Nanobody variants against a Streptomycetaceae carrier domain

The target is a carrier domain-containing protein from Streptomycetaceae, and the sequence used may be just one domain of it. The site is largely helical, a patch of leucines bordered by charged, mostly acidic residues that continue into the neighbouring loops.

Target sequence: MKVEEVVRCLLTDKFGVDASDIESHVPLRRLRMDSLALEELRLLVEERLDVDLDAVELTSRDTVGHLLGAVQSAARNGGTA

Starting nanobody: QVQLQESGGGLVQAGGSLRLSCTTSGFTSGGYAISWFRQAPGEEREFVGEIKVVTGNTRYADSVKGRFTISRDNAKNTFYLQMNSLKTEDTAVYYCARRYARYVGGIVDYIWDPWGQGTQVTVSS

A model of the two together, with the target as the first chain:
């Protein structure tokens, strides 16, 4: 499954975010993703994609694009170092 | 009847230190984490950091990294949040919570439950 597909599915299905609001430049706080929701999202992404996000900081000020880039980077580094 | 209780909050001058405790009772064995969150008046809860019980691994929010440390009592009933180099923006009610995984029909949820009652930390300038 592609990173973007998994993240979008989690936002819509688990967190009730309207799919039309999920755009790269949108801050996560505009999607009502508070700090607790972001910790839950981190864990769900780690489980679904088998990636390690411990070193990744996720805040409500980050954009959707920043989130996707961070997850994609973590997935690539897990195979390379 | 799993319970958590925070203690150790109070008033401290900027630059000072406090050590918060999170005392657990009724916990069974198994994989979980103890998370610390804080909430200032008029703001949403903010993740501070956590410790994974089985591995001892910790993670911290960037805003507190290098200043706060989470540790565990050798008896394994108490977790600590050591707060150094405190700033006025650290003023908040601090909560500990247990995080665990729950599987329902092969689908995982992550649950923060229980939460402690909270302990007030006030940092004066």
């Amino acid at each position: 499954m592609k990173v973007e597909e998994v993240v979008r599915c989690l936002l819509t299905d688990k967190f009730g975010v309207d799919a039309s609001d999920i755009e790269s430049h949108v801050p996560l706080r505009r999607l009502r993703m508070d700090s607790l929701a972001l910790e839950e999202l981190r864990l769900l992404v780690e489980e679904r994609l088998d990636v390690d996000l411990d070193a990744v900081e996720l805040t409500s000020r980050d954009t959707v694009g920043h989130l996707l880039g961070a997850v994609q980077s973590a997935a690539r580094n897990g195979g390379t170092a | 009847q799993v319970q958590l209780q925070e203690s150790g909050g109070g008033l401290v001058q900027a630059g000072g230190s406090l050590r918060l405790s999170c005392t657990t009772s009724g916990f069974t064995s198994g994989g979980y984490a103890i998370s610390w969150f804080r909430q200032a008046p008029g703001e949403e809860r903010e993740f501070v950091g956590e410790i994974k019980v089985v591995t001892g691994n910790t993670r911290y929010a960037d805003s507190v990294k290098g200043r706060f440390t989470i540790s565990r009592d050798n008896a394994k009933n108490t977790f600590y949040l050591q707060m150094n180099s405190l700033k006025t923006e650290d003023t908040a009610v601090y909560y500990c919570a247990r995080r665990y995984a729950r599987y329902v029909g092969g689908i995982v949820d992550y649950i923060w439950d229980p939460w402690g009652q909270g302990t007030q930390v006030t940092v004066s300038s």

Every structure here is computed, and every verdict on binding comes from a prediction rather than a measurement. Numbering is sequential along each chain and follows no antibody scheme. Each trial mutates the best design so far, called the parent.

In the starting model, the nanobody's CDR3 residues Arg99, Tyr110 and Trp112 together cover target Leu36, Leu43 and Leu44, with framework Phe37 and Trp115 also against Leu36. Around this patch, binder Lys52, Arg59 and Asp109 form salt bridges to target Asp54, Glu39 and Lys14, respectively.

1. R102I, in CDR3, ranks higher than the start and becomes the parent. Neither the arginine nor the isoleucine keeps a steady contact with the target, so the contacts do not explain the gain. An indirect effect on the loop's conformation is possible.

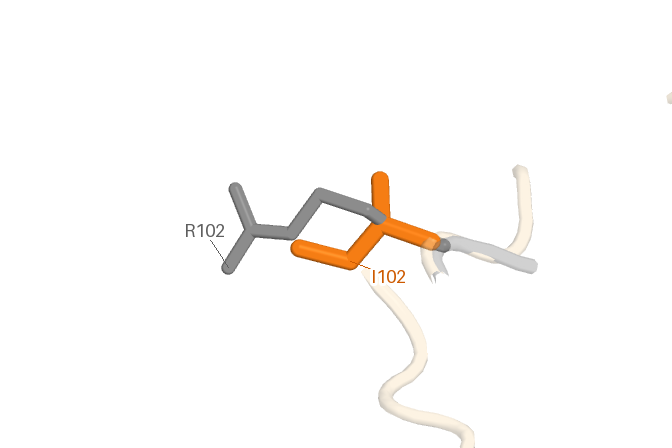
R102I, with the old side chain gray and the new one orange; target residues, blue in close-ups, are too distant to be drawn here. These views use one predicted model apiece and draw its polar contacts as dashes; some don't hold up in repeat predictions, and the text doesn't count them.

2. D109W/Y110L, in CDR3, is predicted to bind far more weakly. In the parent, Asp109 pairs with target Lys14 and Tyr110 lies across target Leu43 and Leu44, whereas the mutant cannot be placed reliably. A charge gives way to bulk just as its neighbour loses a ring, so neither mutation can be blamed alone.

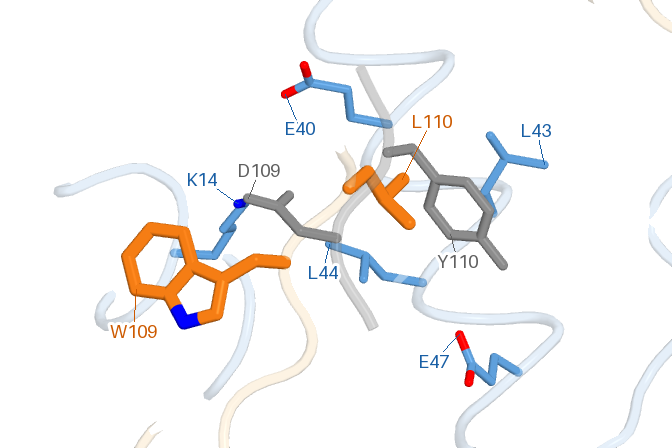
D109W/Y110L beside target Lys14, Glu40, Leu43, Leu44 and Glu47.

3. V108H leaves the ranking about the same, and the parent stays. This CDR3 valine rests against target Glu47. Histidine keeps that contact and adds backbone and side-chain hydrogen bonds, while binder Tyr110 also gains a hydrogen bond to Glu47. These may only repay the cost of taking water away from the carboxylate.

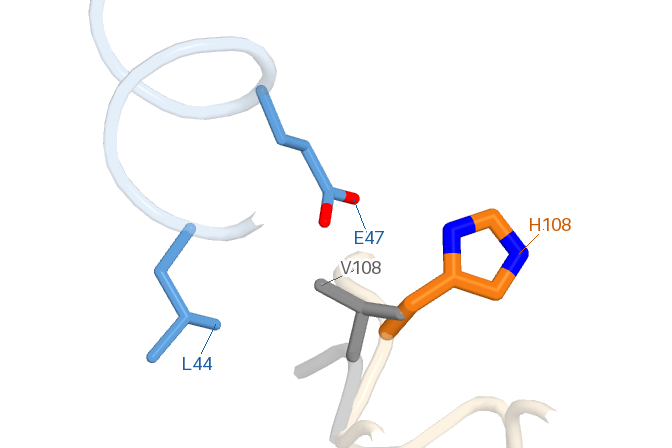
V108H with target Leu44 and Glu47.

4. R59K, in CDR2, ranks far lower. Arg59 forms a salt bridge to target Glu39 and lies against target Arg42 and Asp54, despite sharing Arg42's charge. Lysine is also positive, yet yields no dependable complex, which suggests that arginine's reach and flat, hydrogen-bonding guanidinium group matter.

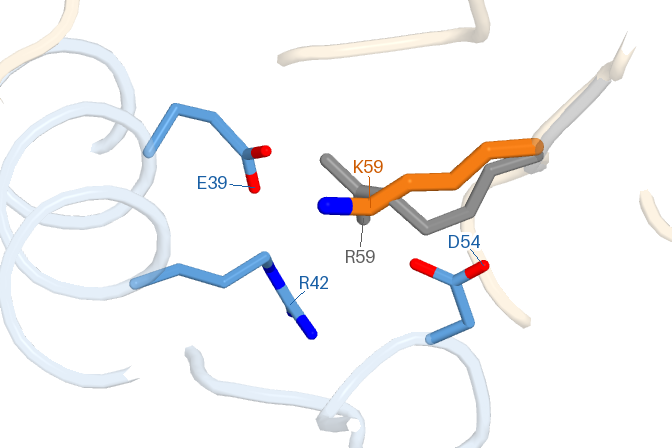
R59K laid onto the earlier design's pose, with target Glu39, Arg42 and Asp54.

5. R99Q is favored by the calculation and is carried forward. Both side chains at this CDR3 position touch target Leu43, so no new contact accounts for the gain. A neutral amide may simply be easier to accommodate against a leucine than a full charge.

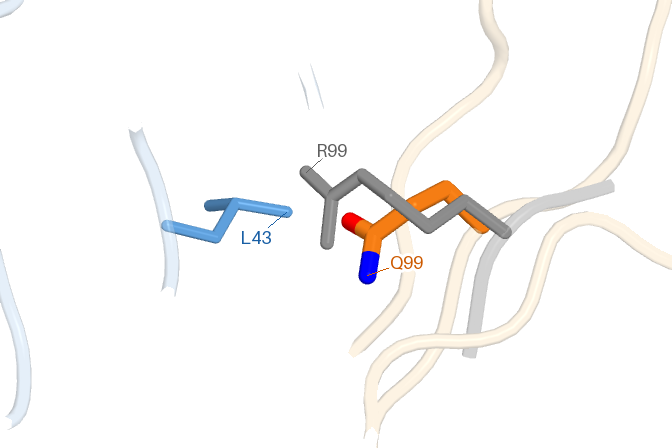
R99Q next to target Leu43.

6. With R59Y, predicted binding is far weaker. Tyrosine offers a flat surface, as arginine does, but cannot replace the salt bridge to target Glu39, and the nanobody's placement becomes uncertain. Planarity alone appears insufficient.

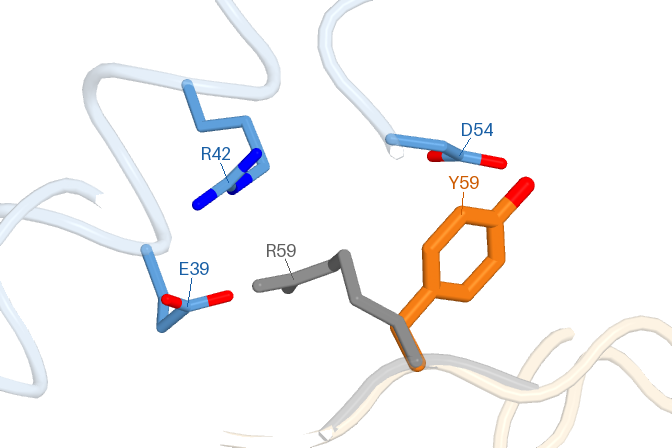
R59Y overlaid on the earlier design's pose, near target Glu39, Arg42 and Asp54.

7. K52L, in CDR2, ranks far worse. The parent's lysine pairs with Asp54 in a target loop, while the leucine variant has no trustworthy binding mode. A shorter, nonpolar side chain presumably deprives that carboxylate of a partner that helps position the nanobody.

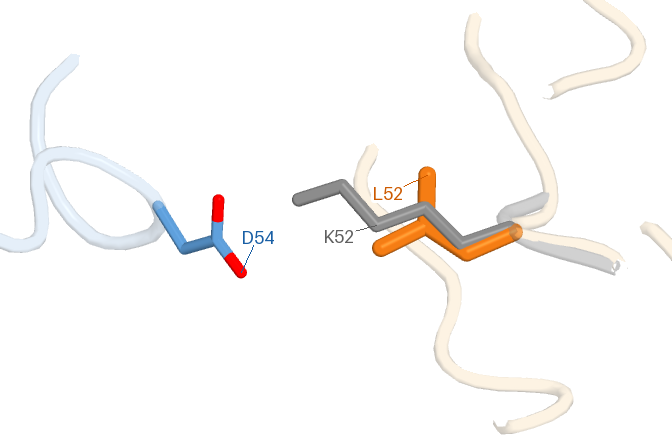
K52L laid onto the earlier design's pose, with target Asp54.

8. G31K/Y110F is predicted to bind more tightly, and both mutations enter the parent. Position 31, in CDR1, makes no persistent contact before or after. Phe110, lacking the hydroxyl, still covers target Leu43 and Leu44 and now also meets Glu47. The less polar ring may sit better, or the added positive charge may suit this acidic target; the trial cannot separate them.

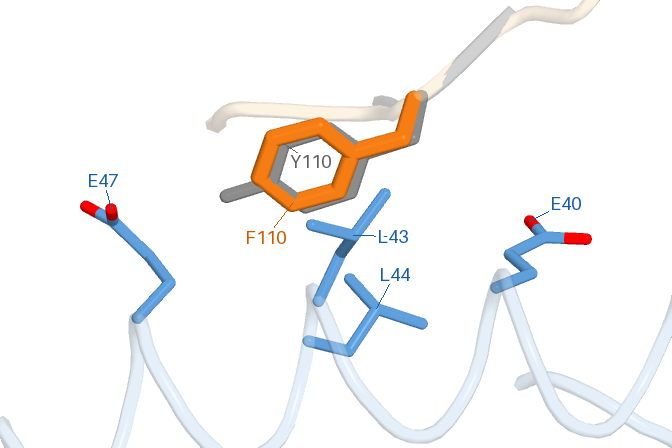
Y110F among target Glu40, Leu43, Leu44 and Glu47.

9. R59N is strongly disfavored by the calculation. In the current parent, Arg59 makes salt bridges to both target Glu39 and Asp54. Asparagine can donate hydrogen bonds, but it is neutral and probably too short to span these acids, and no reliable complex emerges.

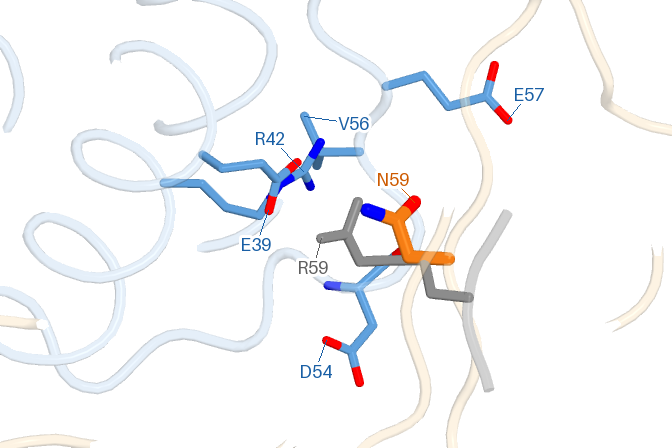
R59N with target Glu39, Arg42, Asp54, Val56 and Glu57.

10. F110G ranks far lower. Where the ring covered target Leu43, Leu44 and Glu47, glycine only grazes Glu40 and the leucines, and binder Trp112 loses Leu43 too. Binder Lys31 and Lys52 gain salt bridges to target Glu47 and Glu46, respectively, but these apparently cannot replace the hydrophobic cover.

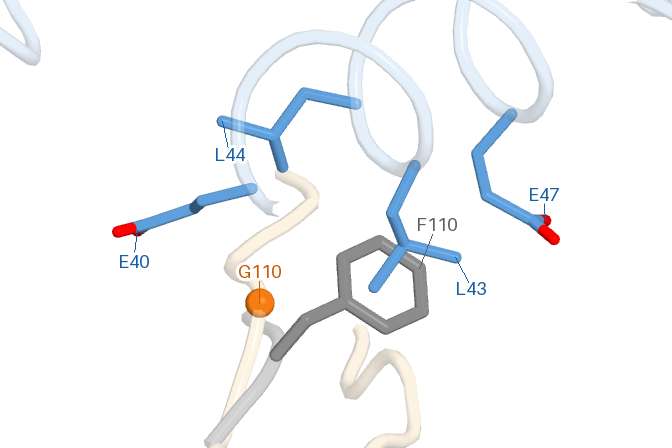
F110G beside target Glu40, Leu43, Leu44 and Glu47.

11. F110L makes predicted binding far weaker. Leucine is hydrophobic, yet with it in place of the ring that covers target Leu43 and Leu44, the model finds no convincing orientation. The patch seems to need a broad aromatic face. Leucine here could also account for the drop in trial 2.

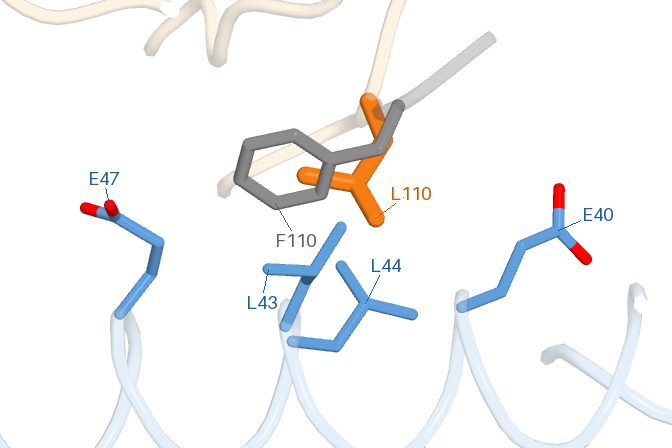
F110L with target Glu40, Leu43, Leu44 and Glu47.

12. F110L/W112N ranks worse than the parent. The nanobody shifts, with Leu110 against target Glu40, Leu43 and Leu44. Trp112 had spanned target Leu36, Glu39, Glu40 and Leu43, whereas the small, polar asparagine merely brushes Glu40. New polar contacts appear, including binder Asn57 to target Asp54, but they do not clearly explain why the loss is milder than for F110L alone.

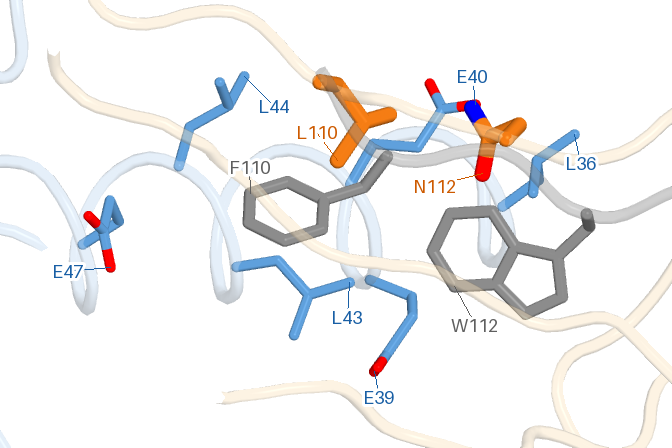
F110L/W112N with target Leu36, Glu39, Glu40, Leu43, Leu44 and Glu47.

13. D109T/F110Y ranks about level with the parent and is not kept. Threonine gives up the salt bridge to target Lys14, but also removes a negative charge near target Glu40. Tyrosine retains target Leu43 and Leu44 while losing Glu47. Either ring seems acceptable, although the mutations could offset each other.

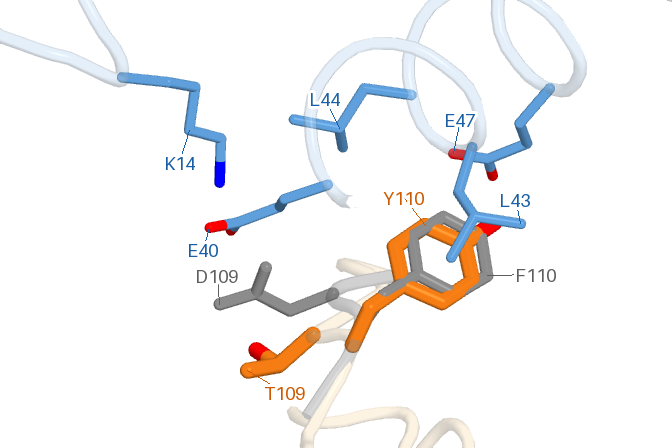
D109T/F110Y near target Lys14, Glu40, Leu43, Leu44 and Glu47.

14. For F110N/W112Y, predicted binding is far weaker. Asn110 keeps none of the phenylalanine's steady contacts, and Tyr112 holds target Leu36, Glu39 and Glu40 but not Leu43. Neither position now covers target Leu43 or Leu44, a likely cause that cannot be divided between the mutations.

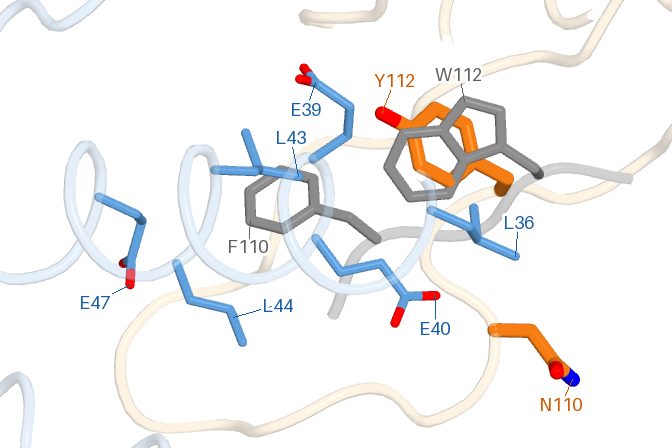
F110N/W112Y beside target Leu36, Glu39, Glu40, Leu43, Leu44 and Glu47.

15. D109G leaves predicted binding essentially unchanged, so the parent keeps Asp109. Glycine has no lasting contact with the target, and here the aspartate is removed on its own. Its attraction to target Lys14 may be roughly cancelled by repulsion from target Glu40.

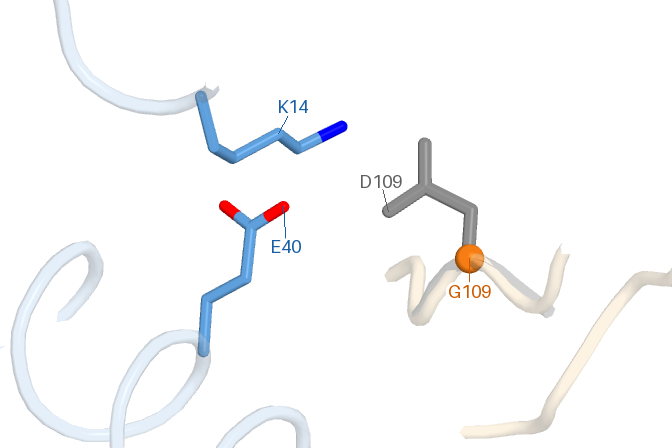
D109G with target Lys14 and Glu40.

16. F110L/W112M ranks far worse. The nanobody moves, and Leu110 meets target Glu40, Leu43 and Leu44, but methionine retains none of the tryptophan's contacts. New salt bridges, from binder Lys52 to target Glu46 and binder Lys65 to target Glu57, do not rescue it. These aliphatic side chains appear to cover the helix less well than the rings.

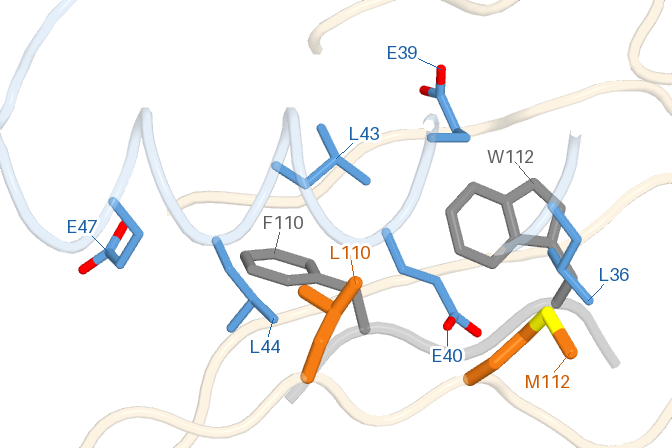
F110L/W112M among target Leu36, Glu39, Glu40, Leu43, Leu44 and Glu47.

17. K52R is predicted to bind more weakly. Arginine preserves the charge but loses the salt bridge to target Asp54 and finds no other steady partner. The penalty is smaller than with leucine, suggesting that positive charge helps but lysine's geometry fits better.

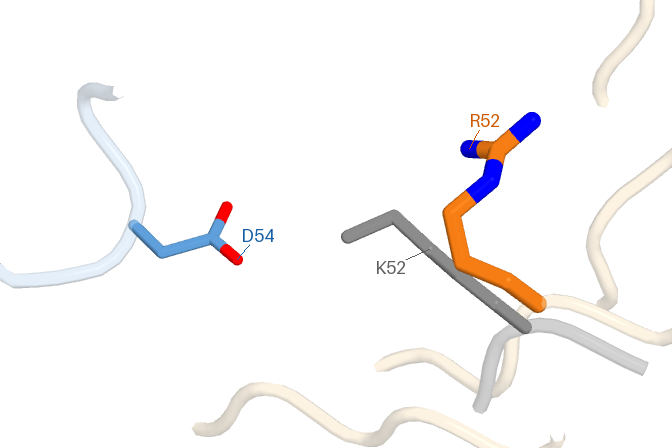
K52R next to target Asp54.

18. R59E is heavily disfavored by the calculation. It puts a carboxylate where arginine bridged target Glu39 and Asp54, and the complex can no longer be modelled with confidence. Repulsion from these acids probably outweighs any attraction to target Arg42.

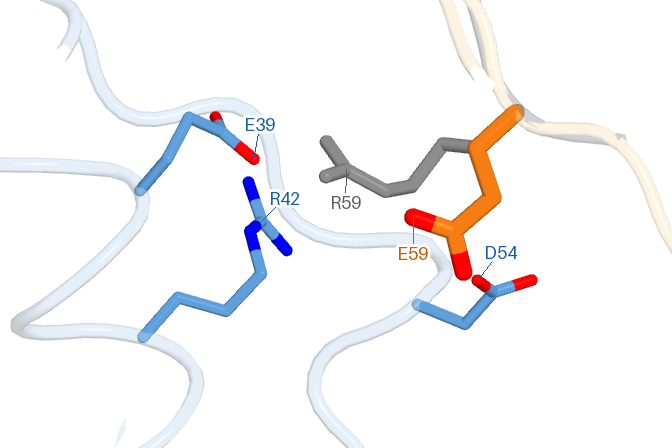
R59E overlaid on the earlier design's pose, with target Glu39, Arg42 and Asp54.

The best design overall is the parent established in trial 8, carrying G31K/R99Q/R102I/Y110F. It ranks far higher than the start, and its interface is predicted with confidence.

Final nanobody: QVQLQESGGGLVQAGGSLRLSCTTSGFTSGKYAISWFRQAPGEEREFVGEIKVVTGNTRYADSVKGRFTISRDNAKNTFYLQMNSLKTEDTAVYYCARQYAIYVGGIVDFIWDPWGQGTQVTVSS

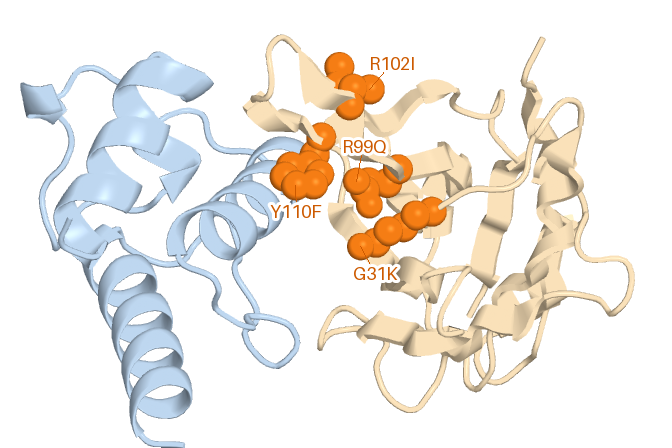
The whole final complex, with the target pale blue, the binder pale orange and side chains that differ from the start as orange spheres.

Against this target, the predictions favor aromatic cover for the leucine patch. Binder position 110 does best with phenylalanine or tyrosine over target Leu43 and Leu44. Binder Trp112 extends the cover to target Leu36, which framework Phe37, Arg45 and Trp115 also touch. Keeping Trp112 is prudent, though it is only ever mutated together with position 110. At binder position 99, beside target Leu43, glutamine is preferred to arginine.

The predictions also favor specific positive side chains in CDR2: arginine at 59 for target Glu39 and Asp54, and lysine at 52 for target Asp54. Binder position 108 tolerates histidine and 109 can do without its charge. Ile102 is favored without any steady contact, and Lys31's own contribution is unresolved. The mutations to avoid are those that remove the ring at 110 or replace Lys52 or Arg59, even with the same charge, and extra polar contacts elsewhere should not be expected to make up for uncovering the leucines.